Target, endodeoxyribonuclease RusA from Brevibacillus (the sequence may be one domain of it): MQRLIIPLLMEKRRRNKTTRKMENIWVVPSWNHLYTIVKNAPTLGKWGELYKQRVAEAAVEWAMDNDWVMIETRKVILRTWIYWNDAREKDCHNTDKAWADALEGILYRNDSQALIQYQDFQIDRSNPRIEIEPIVGGLIIRDTPARKNKPSKNQMAIKF
Starting binder, a 76-residue minibinder: MKTPEEIKEQLYREAKLAIAMAVYEAIMTEKNRSFQRLANRKVRELKEGAKTASIEDLEKLIEESIKEVEEAKKKQ

The binder sat against a target surface built from two kinds of segment. The helical part ran from Q53 through A56, E57, V60, E61, A63 and M64 to D65; the loops contributed D67, W68, V69, M70 and E72, with G105 and I106 beside them. It mixed greasy side chains with several acids, and it exposed some backbone that could take part in hydrogen bonds.

Two binder helices and the loop between them covered this site. On helix 1, K16 formed salt bridges with the target's E61 and D65, I19 and A20 packed against M64, V23 against V60, and Y24 against Q53 and A56. In the loop, I27 sat on G105 and I106, while K31 lay against R109. On helix 2, R33, Q36, R37 and N40 lined the V69, M70 and D67 stretch, V43 reached M64, and R44 paired with D67.

All structures and outcomes here were computed, not measured, and the predicted effects on binding may be mistaken. Each step was compared with the template, meaning the best design so far.

## Step 1: S34D

S34, near the start of helix 2, had no steady contact with the target. The mutation replaced a small polar side chain with an acid. The variant ranked level with the template, which stayed in place. D34 made no steady contact either, which fits the flat result.

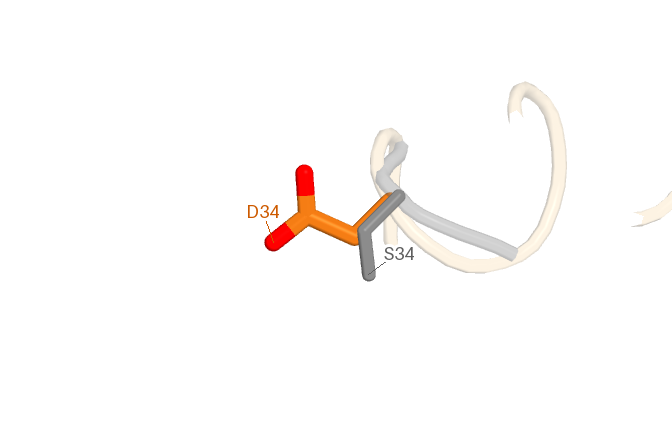
Close-up of S34D, old side chain gray and new one orange, with no target residue near enough to be drawn. Dashes in these pictures mark polar contacts in a single prediction; only those that persist from model to model count as bonds in the text.

## Step 2: Y12L + I27Y

Y12, on helix 1, only grazed the target's D65. I27, in the loop, packed on G105 and I106. The first mutation swapped an aromatic for a smaller aliphatic side chain, and the second did roughly the reverse. The pair was a poorer predicted binder, and the template was kept. The model did not settle on a reliable placement, so the new contacts can't be read. Tyrosine may have been too bulky for the spot I27 filled, but the two changes were not separated.

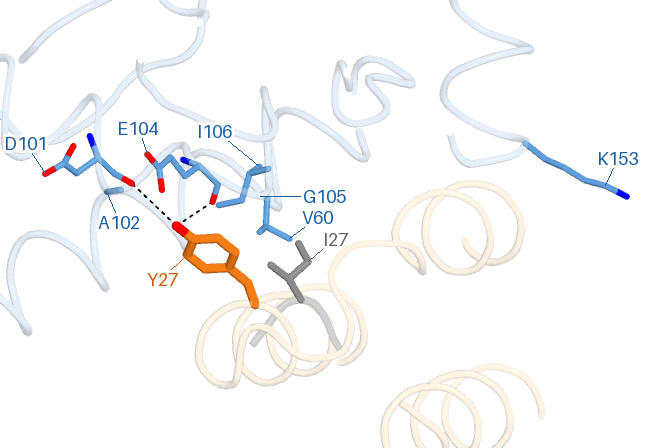
Close-up of I27Y, with target residues V60, D101, A102, E104, G105, I106 and K153.

## Step 3: K16S

K16, on helix 1, packed on E61 and formed salt bridges with E61 and D65. Serine is short and uncharged. The variant came out behind in the prediction, so the template remained unchanged. No trustworthy bound arrangement emerged for S16. The likely reason is charge: serine cannot form a salt bridge with either acid.

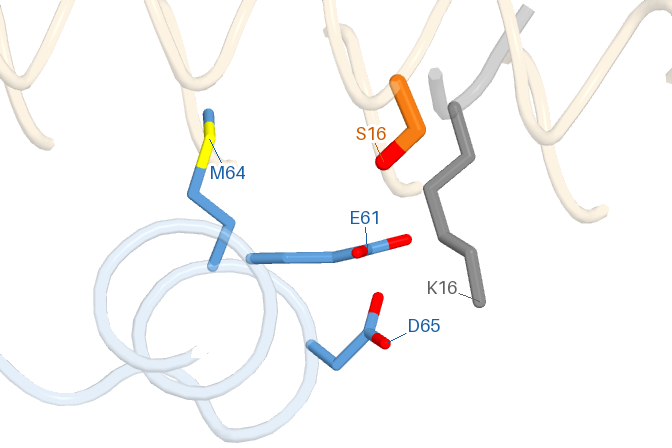
Close-up of K16S, with target residues E61, M64 and D65.

## Step 4: E30P

E30 sat in the loop between the helices, without a steady target contact. Proline removed its negative charge and brought a more rigid backbone. The modelled interface improved, and E30P was carried into the template. P30 made only a light touch on R109, too little to account for the gain. A stiffer loop is one possible explanation.

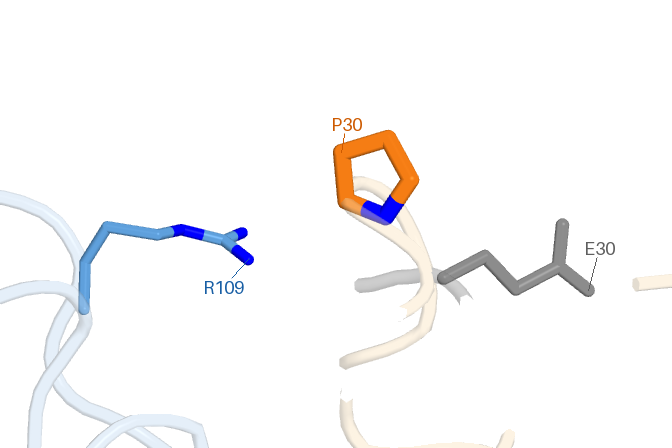
Close-up of E30P, the old binder laid onto the new pose, with target residue R109.

## Step 5: V23M + N40I

V23, on helix 1, packed on V60. N40, on helix 2, packed on D67, hydrogen-bonded to it, and also hydrogen-bonded to the backbone of W68. The mutations put a longer hydrophobic side chain at 23 and a purely hydrophobic one at 40. The double variant ranked much lower, and the template stood. Its placement was too uncertain to show what either new residue touched. Isoleucine's side chain cannot hydrogen-bond as asparagine's did, which may have contributed, though V23M could share the blame.

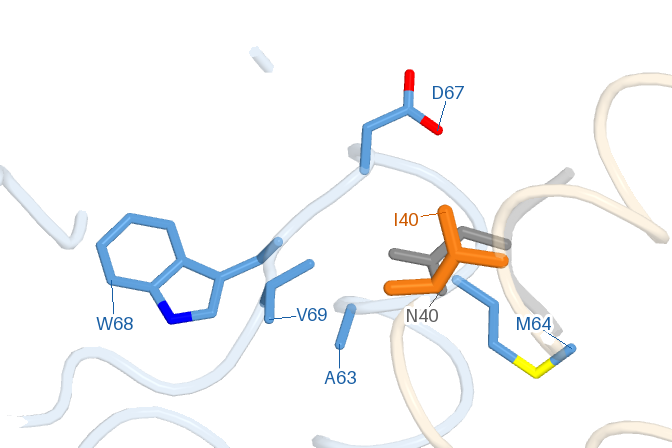
Close-up of N40I, with target residues A63, M64, D67, W68 and V69.

## Step 6: R33A

R33, at the start of helix 2, packed on V69 and hydrogen-bonded to the backbone of M70. Alanine cut that long, charged side chain down to a methyl group. The predicted interface deteriorated badly, and the template was retained. With A33 the model gave no dependable pose. The probable cause is the loss of both reach and hydrogen-bonding ability.

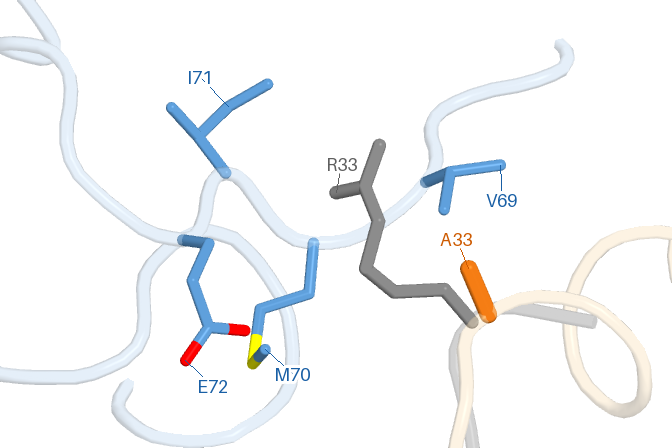
Close-up of R33A, the variant laid onto the earlier design's pose, with target residues V69, M70, I71 and E72.

## Step 7: K16L + Y24F

Both positions lie on helix 1. In this template K16 packed on M64 and formed a salt bridge with D65, while Y24 packed on Q53 and A56. Leucine took away the positive charge at 16, and phenylalanine took away only the hydroxyl at 24. Together they made a far poorer predicted binder, so neither was kept. The binding arrangement was unreliable and left no contacts to compare. Losing the lysine's charge beside acidic residues could have hurt, but this pair alone could not show which mutation mattered more.

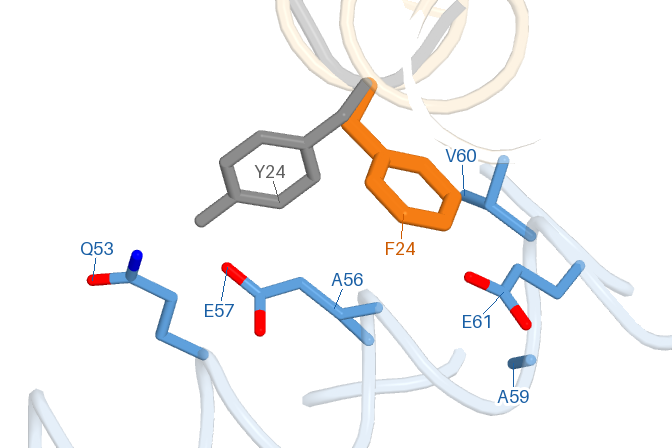
Close-up of Y24F from the double variant, laid onto the earlier design's pose, with target residues Q53, A56, E57, A59, V60 and E61.

## Step 8: Y24F

Here the Y24 change was made alone, with K16 intact. Y24 still packed on Q53 and A56 before the mutation, and the ring was preserved by it. Even so, the variant fell far behind in the prediction, and the template did not change. F24 had no dependable placement. The missing hydroxyl is the only chemical difference, so its polarity probably mattered, although the template's contacts showed no hydrogen bond that would explain how.

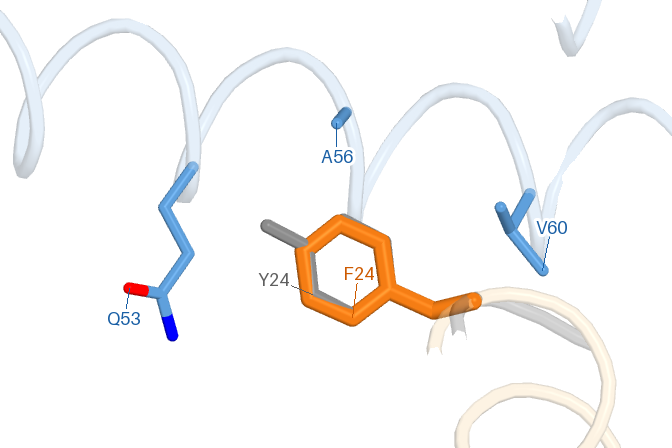
Close-up of Y24F, laid onto the earlier design's pose, with target residues Q53, A56 and V60.

## Step 9: Y24W

The same tyrosine, packed on Q53 and A56, was next replaced by the larger tryptophan. The variant ranked lower, and Y24 stayed in the template. W24 still packed on Q53 and A56, so the listed contacts don't explain the drop. The bulkier ring may simply have fitted less well.

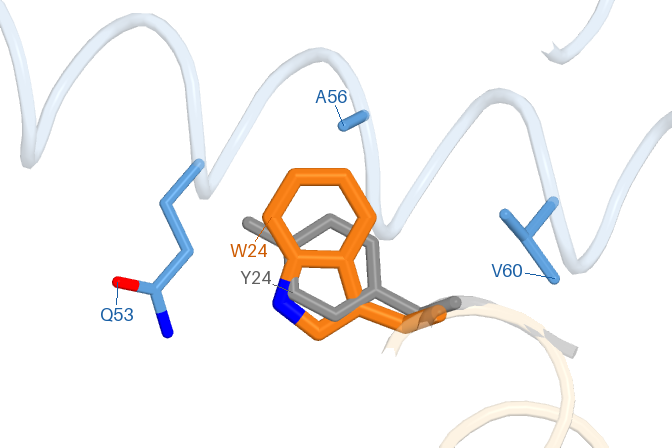
Close-up of Y24W, with target residues Q53, A56 and V60.

## Step 10: Q36I

Q36, on helix 2, packed on V69 and M70 and hydrogen-bonded to the backbone of M70. Isoleucine offered a hydrophobic surface but no polar group. The result was much worse in the prediction, and the template was left as it was. No confident arrangement was found for I36. Its inability to replace the hydrogen bond is the likeliest reason.

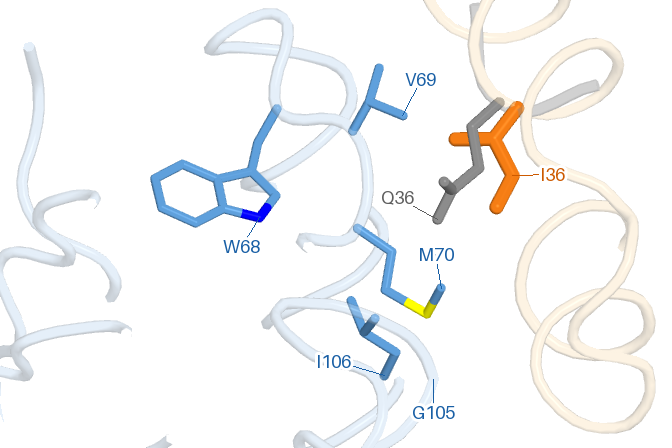
Close-up of Q36I, laid onto the earlier design's pose, with target residues W68, V69, M70, G105 and I106.

## Step 11: K31G + S34D

In this template neither K31, in the loop, nor S34, on helix 2, had a steady target contact. Glycine removed a positively charged side chain, and aspartate added a negative charge. The pair came out ahead, and both mutations entered the template. Neither new residue made steady contact, so the interface doesn't explain the gain. S34D had made little difference alone in an earlier template, which hints that K31G mattered, but K31G was never tested by itself.

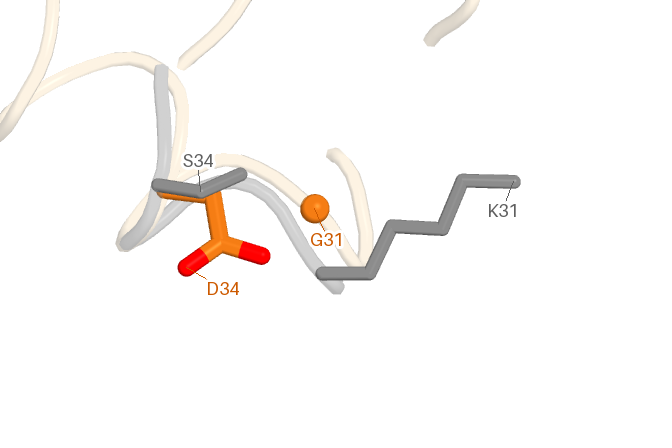
Close-up of K31G and S34D, with no target residue near enough to be drawn.

## Step 12: N32F

N32, at the start of helix 2, packed on M70 and hydrogen-bonded to the backbone of G105. Phenylalanine exchanged that polar group for a large aromatic ring. The variant ranked higher and became the template. F32 touched G105 and I106 only lightly, and the contacts alone would not have forecast an improvement. More hydrophobic surface near I106 may have outweighed the lost hydrogen bond.

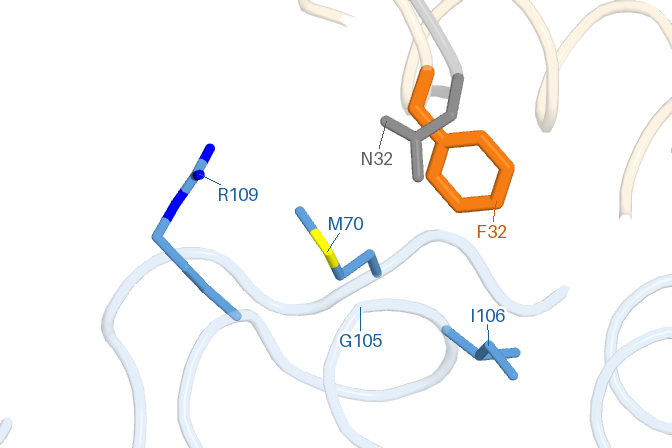
Close-up of N32F, with target residues M70, G105, I106 and R109.

## Step 13: K2L

K2, in the loose stretch before helix 1, had no steady contact with the target. Leucine swapped its charge for a hydrophobic side chain. The prediction was essentially unmoved, and the template was kept. L2 also remained without steady contact, consistent with a position outside the interface.

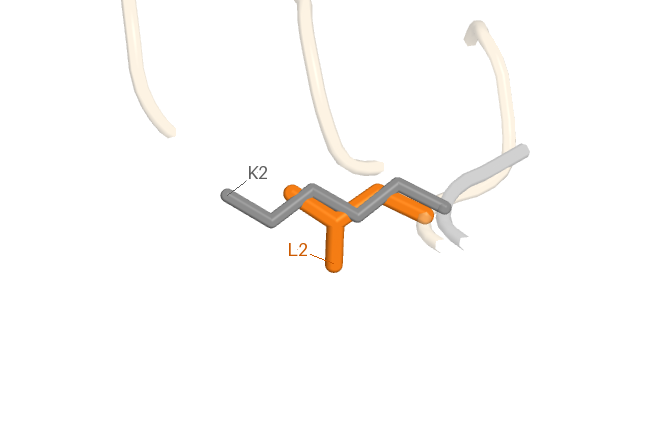
Close-up of K2L, with no target residue near enough to be drawn.

## Step 14: L17M + K51E

L17, on helix 1, and K51, on helix 2, both lacked steady target contacts. The first mutation exchanged one hydrophobic side chain for another, while the second reversed a charge. The double variant was on a par with the template, which was not replaced. M17 gained a faint touch on E61, and E51 gained nothing. Such a slight contact would not be expected to shift the ranking.

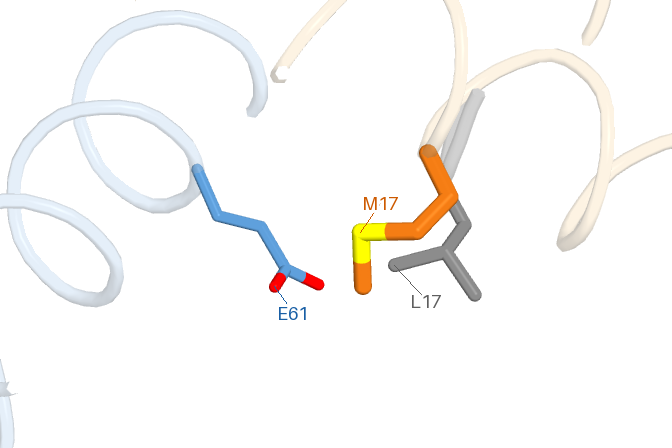
Close-up of L17M, with target residue E61.

## Step 15: R33A

R33 was tested again, now in the later template. There it packed on V69, M70 and E72, hydrogen-bonded to the backbone of M70, and formed a salt bridge with E72. The alanine variant was again a poorer predicted binder, and R33 stayed. A33 kept only light touches on those three residues. Elsewhere, Q36 gained a hydrogen bond to the backbone of W68, but K16 lost its packing and salt bridge with E61. The loss of arginine's charge and length is the simplest explanation.

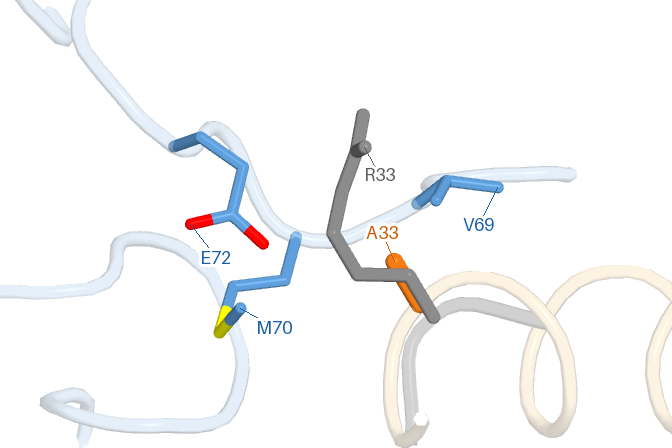
Close-up of R33A in the later template, with target residues V69, M70 and E72.

## Step 16: R33A + A72G

This step paired the same R33 change, with the same contacts at stake, with A72G on the binder's helix 3, where A72 had no steady target contact. The pair came out behind, leaving the template as before. A33 again only brushed V69, M70 and E72, and G72 touched nothing steadily. Since R33A had already ranked lower alone, the lost arginine probably explains much of the result; A72G brought no evident rescue.

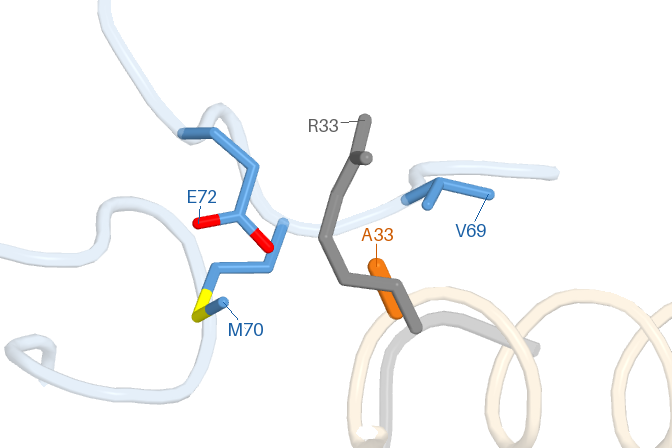
Close-up of R33A from the double variant, with target residues V69, M70 and E72.

## Step 17: E9Q

E9, on helix 1, had no steady target contact. Glutamine is similar in size but carries no charge. The ranking barely moved, and the template was retained. Q9 made no steady contact either, so removing the charge there appeared to matter little.

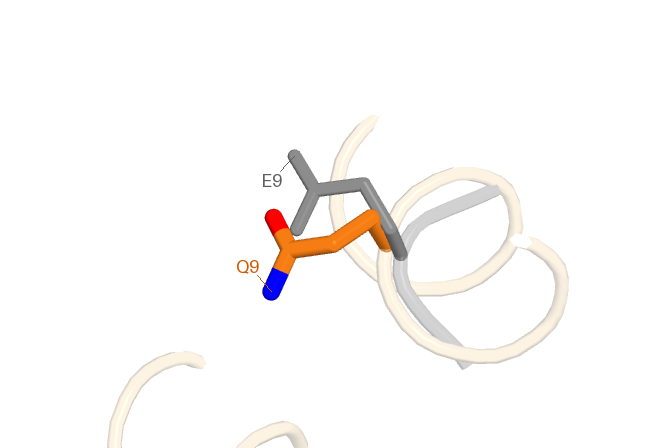
Close-up of E9Q, with no target residue near enough to be drawn.

## Step 18: P30E + F32N

These two mutations restored the starting residues at 30 and 32. P30, in the loop, had no steady target contact in this template, and F32 lightly touched G105 and I106. The predicted interface deteriorated sharply, and the template was kept. E30 and N32 made no steady contacts, while N40 gained a hydrogen bond to D67 that did not make up the difference. Loss of the aromatic surface may have contributed, but the two reversals were not separated.

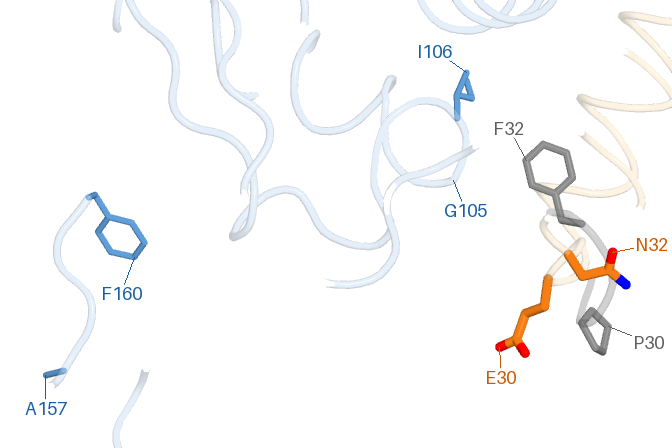
Close-up of F32N and P30E, with target residues G105, I106, A157 and F160.

## The final design

The best design was the template from step 12, carrying E30P, K31G, S34D and N32F. It ranked far above the start in the prediction, with a confident modelled interface: MKTPEEIKEQLYREAKLAIAMAVYEAIMTPGFRDFQRLANRKVRELKEGAKTASIEDLEKLIEESIKEVEEAKKKQ

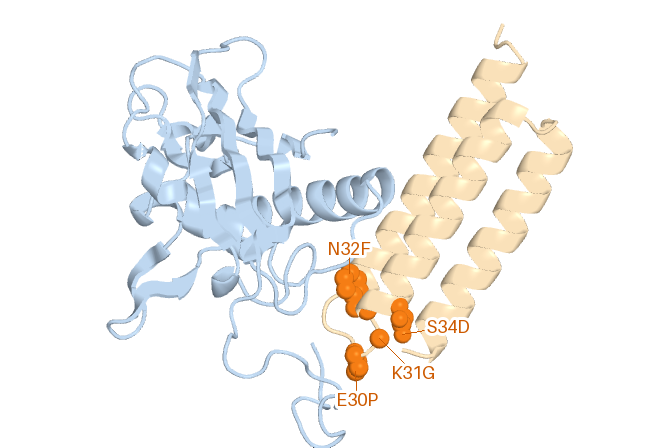
The whole final complex, target pale blue and binder pale orange, with the side chains that differ from the start as orange spheres.

## What this target wants from a binder

The predictions favored a long, positively charged residue at 33, facing V69, M70 and E72; alanine ranked lower in every test. They also favored lysine at 16, near E61 and D65. Serine did worse there, while leucine was tried only alongside a harmful change at 24.

Position 24 favored tyrosine itself, since neither phenylalanine nor tryptophan could replace it. Position 36 favored a polar side chain able to hydrogen-bond to the target's backbone, as glutamine did. Asparagine at 40, valine at 23 and isoleucine at 27 made sensible contacts, but their replacements were tested only in pairs, so their separate importance is unsettled.

Around the loop, proline at 30 and phenylalanine at 32 each improved the prediction when introduced, and reversing both together was costly. Glycine at 31 came with aspartate at 34, so its own value remains likely but unproven. What the predictions advise against is trimming or neutralizing the basic residues that face the acids, and putting a purely hydrophobic side chain at 36.